# Designing a minibinder against a Nocardia recombinase domain

The target is a resolvase/invertase-type recombinase catalytic domain-containing protein from Nocardia, and the sequence used here may cover just one domain of it. The site is a loop bearing a tryptophan, together with the arginine-rich helix that follows it.

Target sequence: MTRPYMAPRPLGSSLPKAVGYLRLELSGSAWEREELALLELAGQHRYDLVKTLRIGPQVWEPVSRLLIVVRRMGAEAVVTPTLDHVGAPEEVQRVCHLIVGSPGLILPRLNSFGGGR

Starting binder, a 93-residue minibinder: GGEERYRRILERYKRRFAEKKARGERLTEEDLRELARELAEVAVEYELDPREVYADAGYESFDEDGIGPMTPEYERIFKEAFLEALEEARRRQ

Computed backbone of the complex, before any changes:
Amino acid sequence: MTRPYMAPRPLGSSLPKAVGYLRLELSGSAWEREELALLELAGQHRYDLVKTLRIGPQVWEPVSRLLIVVRRMGAEAVVTPTLDHVGAPEEVQRVCHLIVGSPGLILPRLNSFGGGR
Amino acid sequence: GGEERYRRILERYKRRFAEKKARGERLTEEDLRELARELAEVAVEYELDPREVYADAGYESFDEDGIGPMTPEYERIFKEAFLEALEEARRRQ
């Protein structure tokens, strides 16, 4: 066992899920503070933050990685510190809501008929 | 279809890697290259989005609950191998 086990809770399953997202090259030494802030941000918007993805600079197509996690976890929102972490927010918005800590923004999920490749 | 083929490949490698971990062995660069090649071939054959195949395979195979977390070194090797294999697979089409 290399990490703590978190027991499932029935009441926790009633809240919609969110995934946290950090690009470590942007967070720098602040990444721990930012991760805690994402937990608070998700809670403020009544989301269960089920995972925070901390992406290093070596990862190819990091938003694609994020959206795989979002789909796998059944998340309805992504929480991130600033828009710079996601780049083009529309890519996230095609899949789920995007909640940004600074400036405080909620970018809602877009219409779901596909427009891109 | 292609997602089923992808799943079978991934499960086979996850089992192989778990067996190596149980023996105290580490993944080798060749292990990563073999997986990357098979996934790239499936992505081309079934016209799957290579960004999604790469992202999903890395998370499923090397996440905390699998064989172990992907280190920066392993991620770099896997990325380079996947992109190279993707180009090779496209040329053979």

All structures here are models, and every effect on binding comes from computed scoring of the interface, not from an experiment.

The target's loop runs from G56 to E61, and the adjoining helix supplies S64, R65, I68, V69, R71 and R72. The starting binder covers the site with helices 3 and 4. Its R51, Y54, K79, F82 and L83 pack on the target's W60, while its E52, D56, E60 and E75 form salt bridges with target arginines.

Every replacement is in the binder. Each trial is compared with the baseline, meaning the best design up to that point.

## Helix 3 opposite the target's W60 and R65

Trial 1 is P50->S + A55->Y, and the modelled interface deteriorates. In the baseline, the binder's P50 only grazes the target's W60, while A55 packs on the target's R65 and hydrogen-bonds to it through the backbone. The variant has no reliable pose from which to read new contacts. A tyrosine may be too large for such a close approach, but the serine could also be responsible.

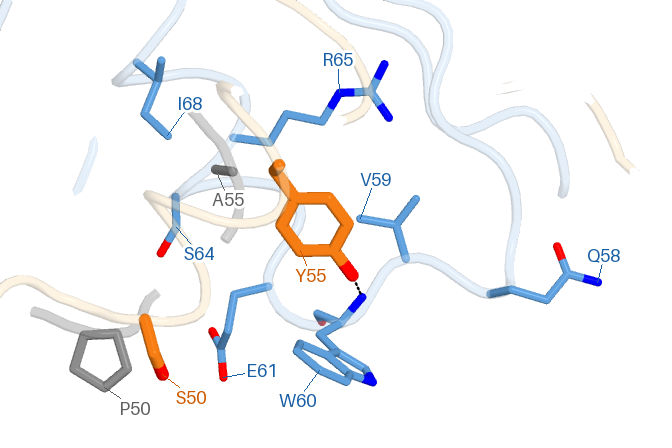
A55->Y + P50->S near the target's W60, S64 and R65, with old side chains in gray, new ones in orange and target residues in blue. Throughout, dashed lines are the polar contacts of just the one model drawn; the discussion ignores those that don't recur across predictions.

With Y54->R in trial 2, the modelled interface again deteriorates. The binder's tyrosine packs on the target's W60, whereas the arginine variant cannot be placed with confidence. Arginine can stack on an indole ring, but it also brings positive charge near the target's R65, which may be unwelcome.

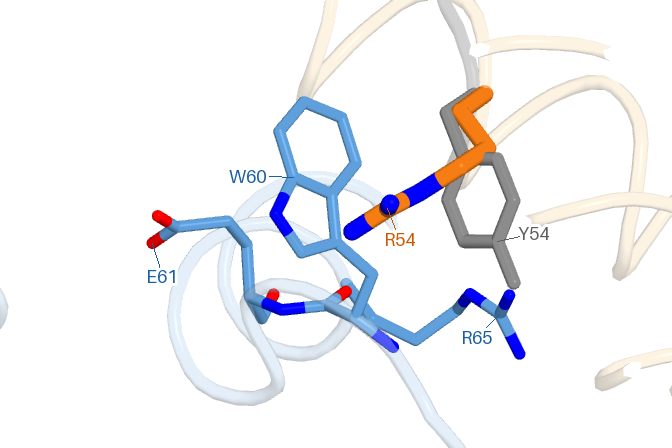
Y54->R, overlaid on the baseline pose, with the target's W60, E61 and R65.

Trial 3 combines A55->I + D56->Q + D65->P and yields a poorer modelled interface. The binder's A55 lies against the target's R65, its D56 packs on the target's I68 and pairs with R72, and its D65 sits in a loop with no steady target contact. No dependable pose emerges for the variant. Added bulk at 55, lost charge at 56 and a stiffer loop are all possible causes, so the starting design remains the baseline.

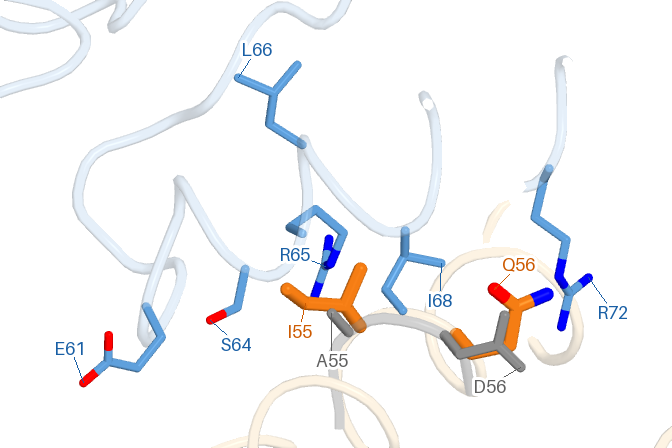
A55->I + D56->Q, overlaid on the baseline pose, beside the target's R65, I68 and R72.

In trial 4, E29->P + G58->A improves the modelled interface. Binder position 29, in helix 2, stays clear of the target with either residue. At 58, glycine makes no steady contact, but alanine lightly touches the target's R65; meanwhile, the binder's A55 loses its backbone hydrogen bond to that arginine. Alanine favors a helix more than glycine does and may steady helix 3, though the pair is not tested separately. Both replacements enter the baseline.

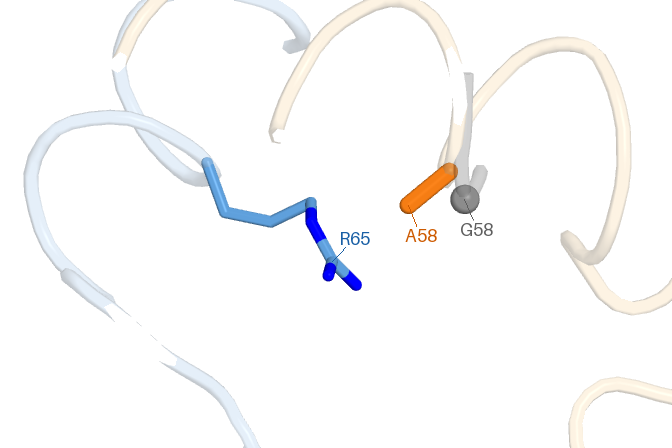
G58->A and the target's R65.

## Helix 4 along the target's loop

Trial 5 makes the single replacement L83->F, and the modelled interface deteriorates sharply. The binder's leucine packs on the target's W60, but with phenylalanine the complex has no trustworthy pose. The side chain is still hydrophobic, so the larger, rigid ring probably fits the available space poorly.

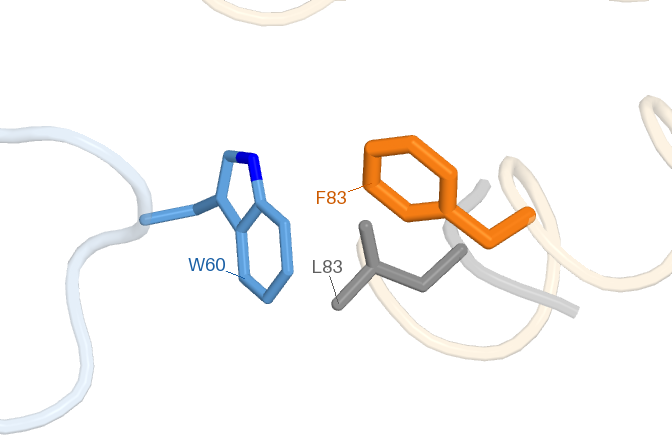
L83->F beside the target's W60.

Trial 6 goes smaller with L83->V, and the deterioration in the modelled interface is also large. Again, leucine's packing on the target's W60 gives way to an uncertain pose. Valine is shorter and less comfortable in a helix. Taken with the phenylalanine result, this suggests that the position needs leucine's particular reach and shape.

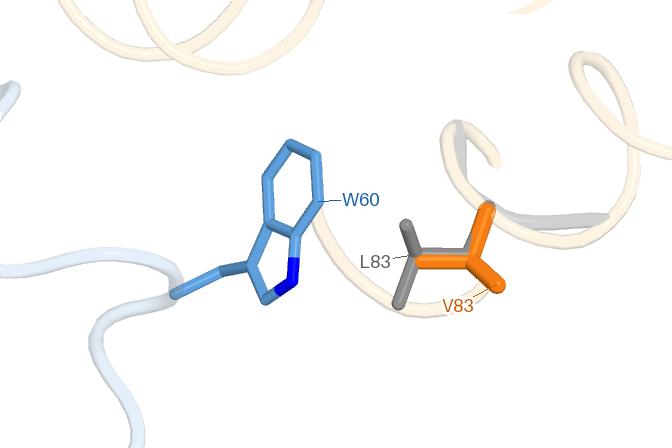
L83->V, overlaid on the baseline pose, with the target's W60.

The replacements in trial 7 are I67->M + P72->E + Y74->E, and the modelled interface improves. Binder positions 67 and 74 have no steady target contact before or after. The new E72 packs on the target's Q58, as proline did, and the binder's E60 loses some packing against the target's R72. These contacts do not explain the gain. Extra negative charge may suit an arginine-rich target, but no single replacement can take the credit, and all three are carried forward.

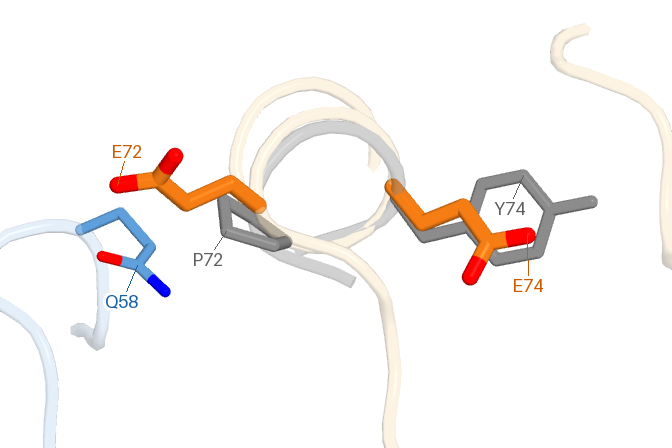
P72->E + Y74->E, with the target's Q58.

## Around the target's W60 and the neighboring helix

Trial 8, Y54->F + E75->M + L83->W, leaves the modelled interface much worse. In the baseline, the binder's Y54 and L83 pack on the target's W60, and E75 lies against the target's Q58 and V59 while forming a salt bridge with R65. The variant's placement is unresolved. Methionine cannot make that salt bridge, and tryptophan is even larger than the phenylalanine already tried at 83. Either could account for the loss, so little can be said about phenylalanine at 54.

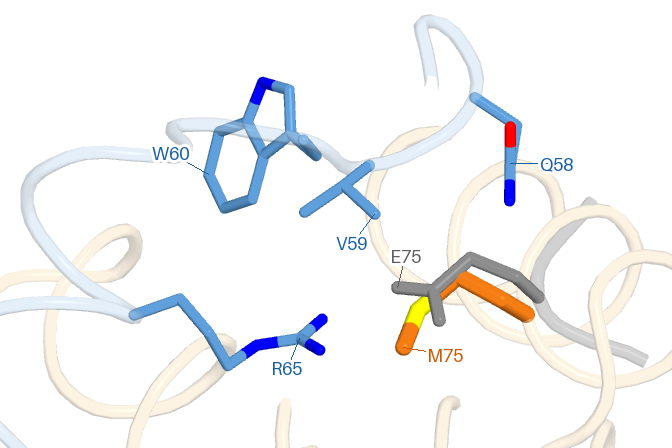
E75->M, overlaid on the baseline pose, with the target's Q58, V59, W60 and R65.

For Y54->V in trial 9, the result is a steep deterioration of the modelled interface. The binder's tyrosine packs on the target's W60, and no convincing pose is found once valine takes its place. In this sequence background, the smaller side chain apparently cannot stand in for the ring.

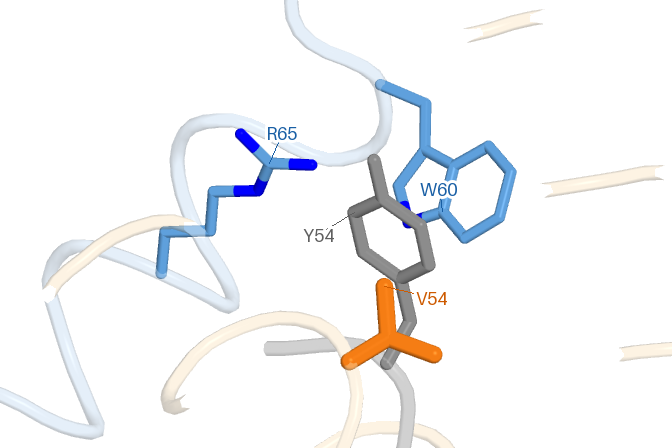
Y54->V near the target's W60 and R65.

Trial 10 pairs P50->M + E52->A, and the modelled interface deteriorates markedly. The binder's M50 brushes the target's W60 just as proline did, and A52 loses the faint contact that glutamate had with the target's I68. Such small contact changes do not account for so large a drop. Proline may help shape the start of helix 3, or the glutamate's charge may matter near the target's arginines.

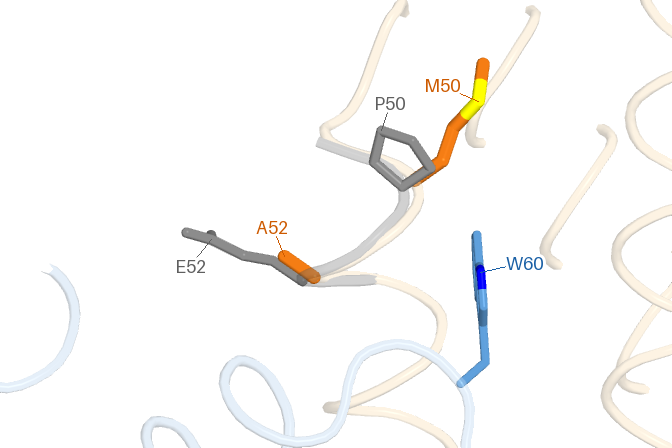
P50->M + E52->A, with the target's W60.

In trial 11, A55->R makes the modelled interface far poorer. The binder's alanine sits against the target's S64 and R65, while the arginine variant lacks a credible pose. A long, positive side chain probably both crowds the target helix and repels its arginines. Tyrosine and isoleucine at 55 also appear in losing variants, which fits a size limit, although only arginine is tested alone.

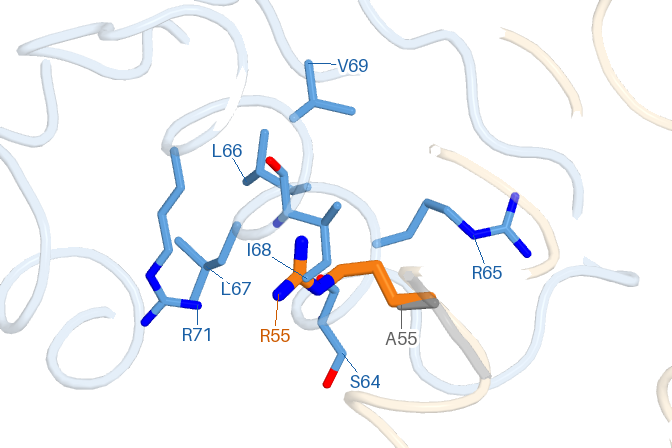
A55->R, overlaid on the baseline pose, against the target helix from S64 to R71.

## Helix 3, on and off the contact face

Trial 12 introduces S61->L, and the modelled interface improves. Neither serine nor leucine at this binder position makes a steady contact with the target, so the effect is presumably indirect. Leucine is a better helix former and may support the end of helix 3 or its packing within the binder. L61 joins the baseline.

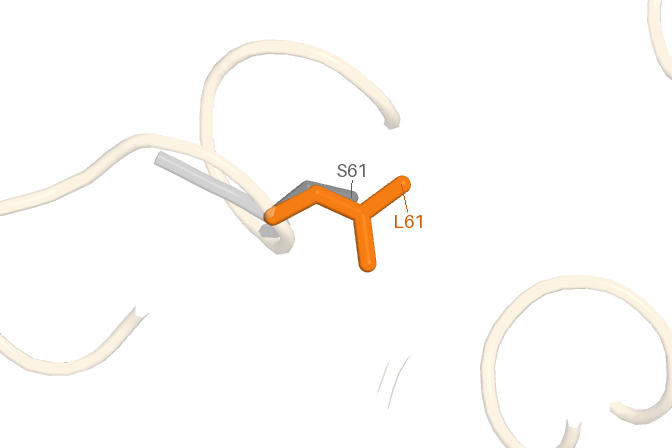
S61->L, with no target residue close enough to be drawn.

Trial 13 repeats Y54->V, and this time the modelled interface improves. Valine packs on the target's W60, as tyrosine did. Elsewhere, the binder's E72 gains packing on the target's G56 and P57 and a hydrogen bond to the backbone of Q58. The smaller side chain may let the target's loop settle closer to helix 4, and V54 is kept.

The only sequence difference from trial 9 is L61. The predicted value of valine at 54 therefore depends on its background, and the earlier loss cannot mean that an aromatic ring is essential there.

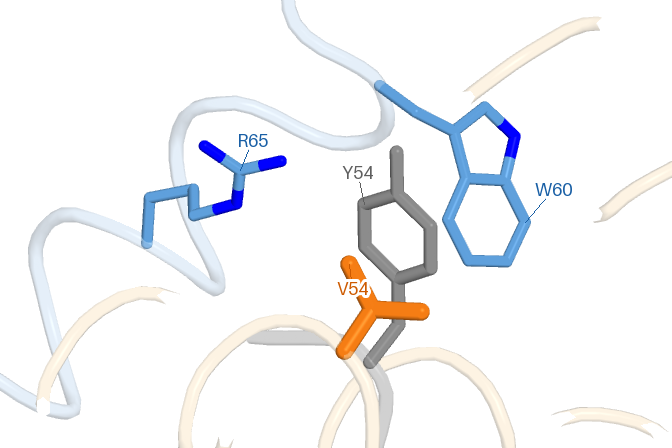
Y54->V in the L61 background, near the target's W60 and R65.

## Polar contacts at the target's loop and arginines

With E72->A + E75->V + F82->L in trial 14, the modelled interface deteriorates severely. In the baseline, the binder's E72 runs along the target's G56, P57 and Q58, E75 pairs with the target's R65, and F82 packs on W60. The variant cannot be positioned reliably. Alanine and valine cannot reproduce the glutamates' polar bonds, and leucine lacks the aromatic face, but their separate costs are unknown.

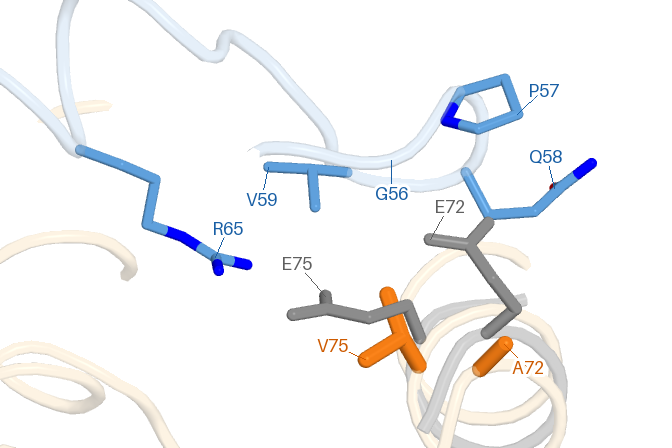
E75->V + E72->A, overlaid on the baseline pose, with the target's G56 to V59 and R65.

Trial 15 is R51->I + K79->R, and the modelled interface suffers a large decline. The binder's I51 still packs on the target's W60 and E61. R79 also stays on W60, but lacks the lysine's hydrogen bond to the target's Q58. In addition, the binder's E72 loses its packing on the target's G56 and P57 and its bond to the Q58 backbone. Contact with the tryptophan seems insufficient once the hold on the rest of the loop loosens, whichever replacement causes that.

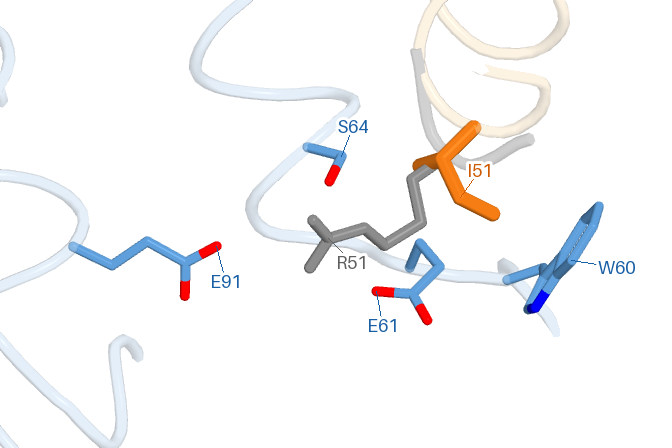
R51->I near the target's W60, E61, S64 and E91.

D56->H, in trial 16, brings a major deterioration of the modelled interface. The binder's aspartate forms a salt bridge with the target's R72, and the histidine variant has no well-defined pose. Histidine is bulkier and mostly neutral, so losing the charge pair is a likely cause. That reading also fits the result with glutamine in trial 3.

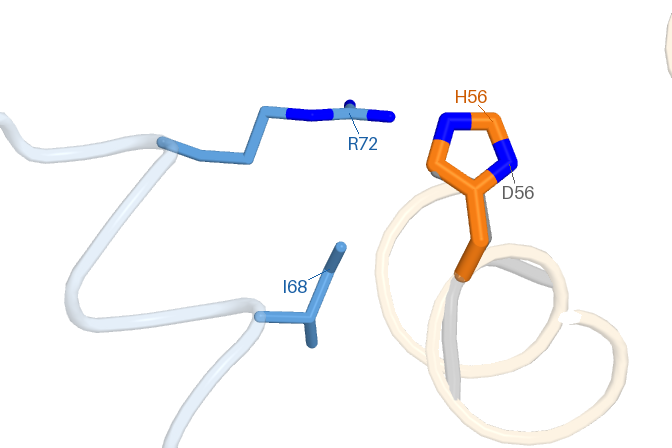
D56->H, overlaid on the baseline pose, beside the target's I68 and R72.

## What this target wants from a binder

The best design is the one from trial 13, carrying E29->P + Y54->V + G58->A + S61->L + I67->M + P72->E + Y74->E. Its modelled interface is far better than the starting one and is predicted with confidence.

Final binder: GGEERYRRILERYKRRFAEKKARGERLTPEDLRELARELAEVAVEYELDPREVVADAAYELFDEDGMGPMTEEEERIFKEAFLEALEEARRRQ

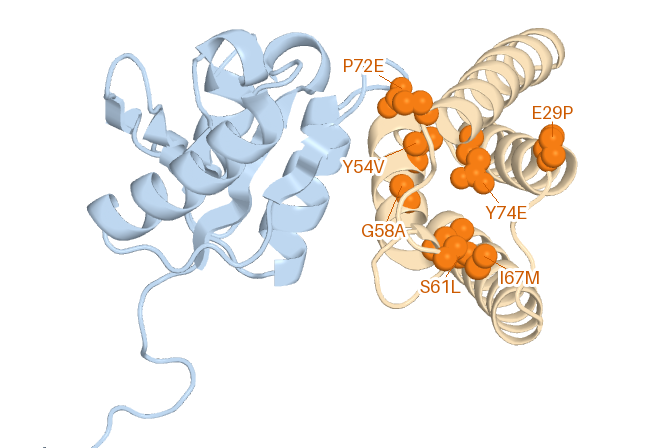
The final complex, with the target in pale blue, the binder in pale orange and side chains that differ from the start as orange spheres.

The predictions favor a closely fitted pocket for the target's W60, lined by the binder's P50, R51, V54, K79, F82 and L83. Leucine is preferred at 83 over both phenylalanine and valine. Valine is favored at 54 only with L61 present, so a residue away from the target can change what fits at the interface.

Against the target's helix, the models favor small side chains at binder positions 55 and 58, with Y59 covering the target's I68, V69 and R72. Acidic residues meet the arginines: the binder's D56 and E60 pair with the target's R72, and its E75 with R65. Along the loop, the binder's E72 and K79 hydrogen-bond to the target's Q58, though their roles are tested only in combined replacements.

The changes to avoid, as predicted, are bulk at binder position 55, arginine at 54 or 55, loss of the acid at 56, and replacements that keep hold of the target's W60 while giving up the rest of its loop.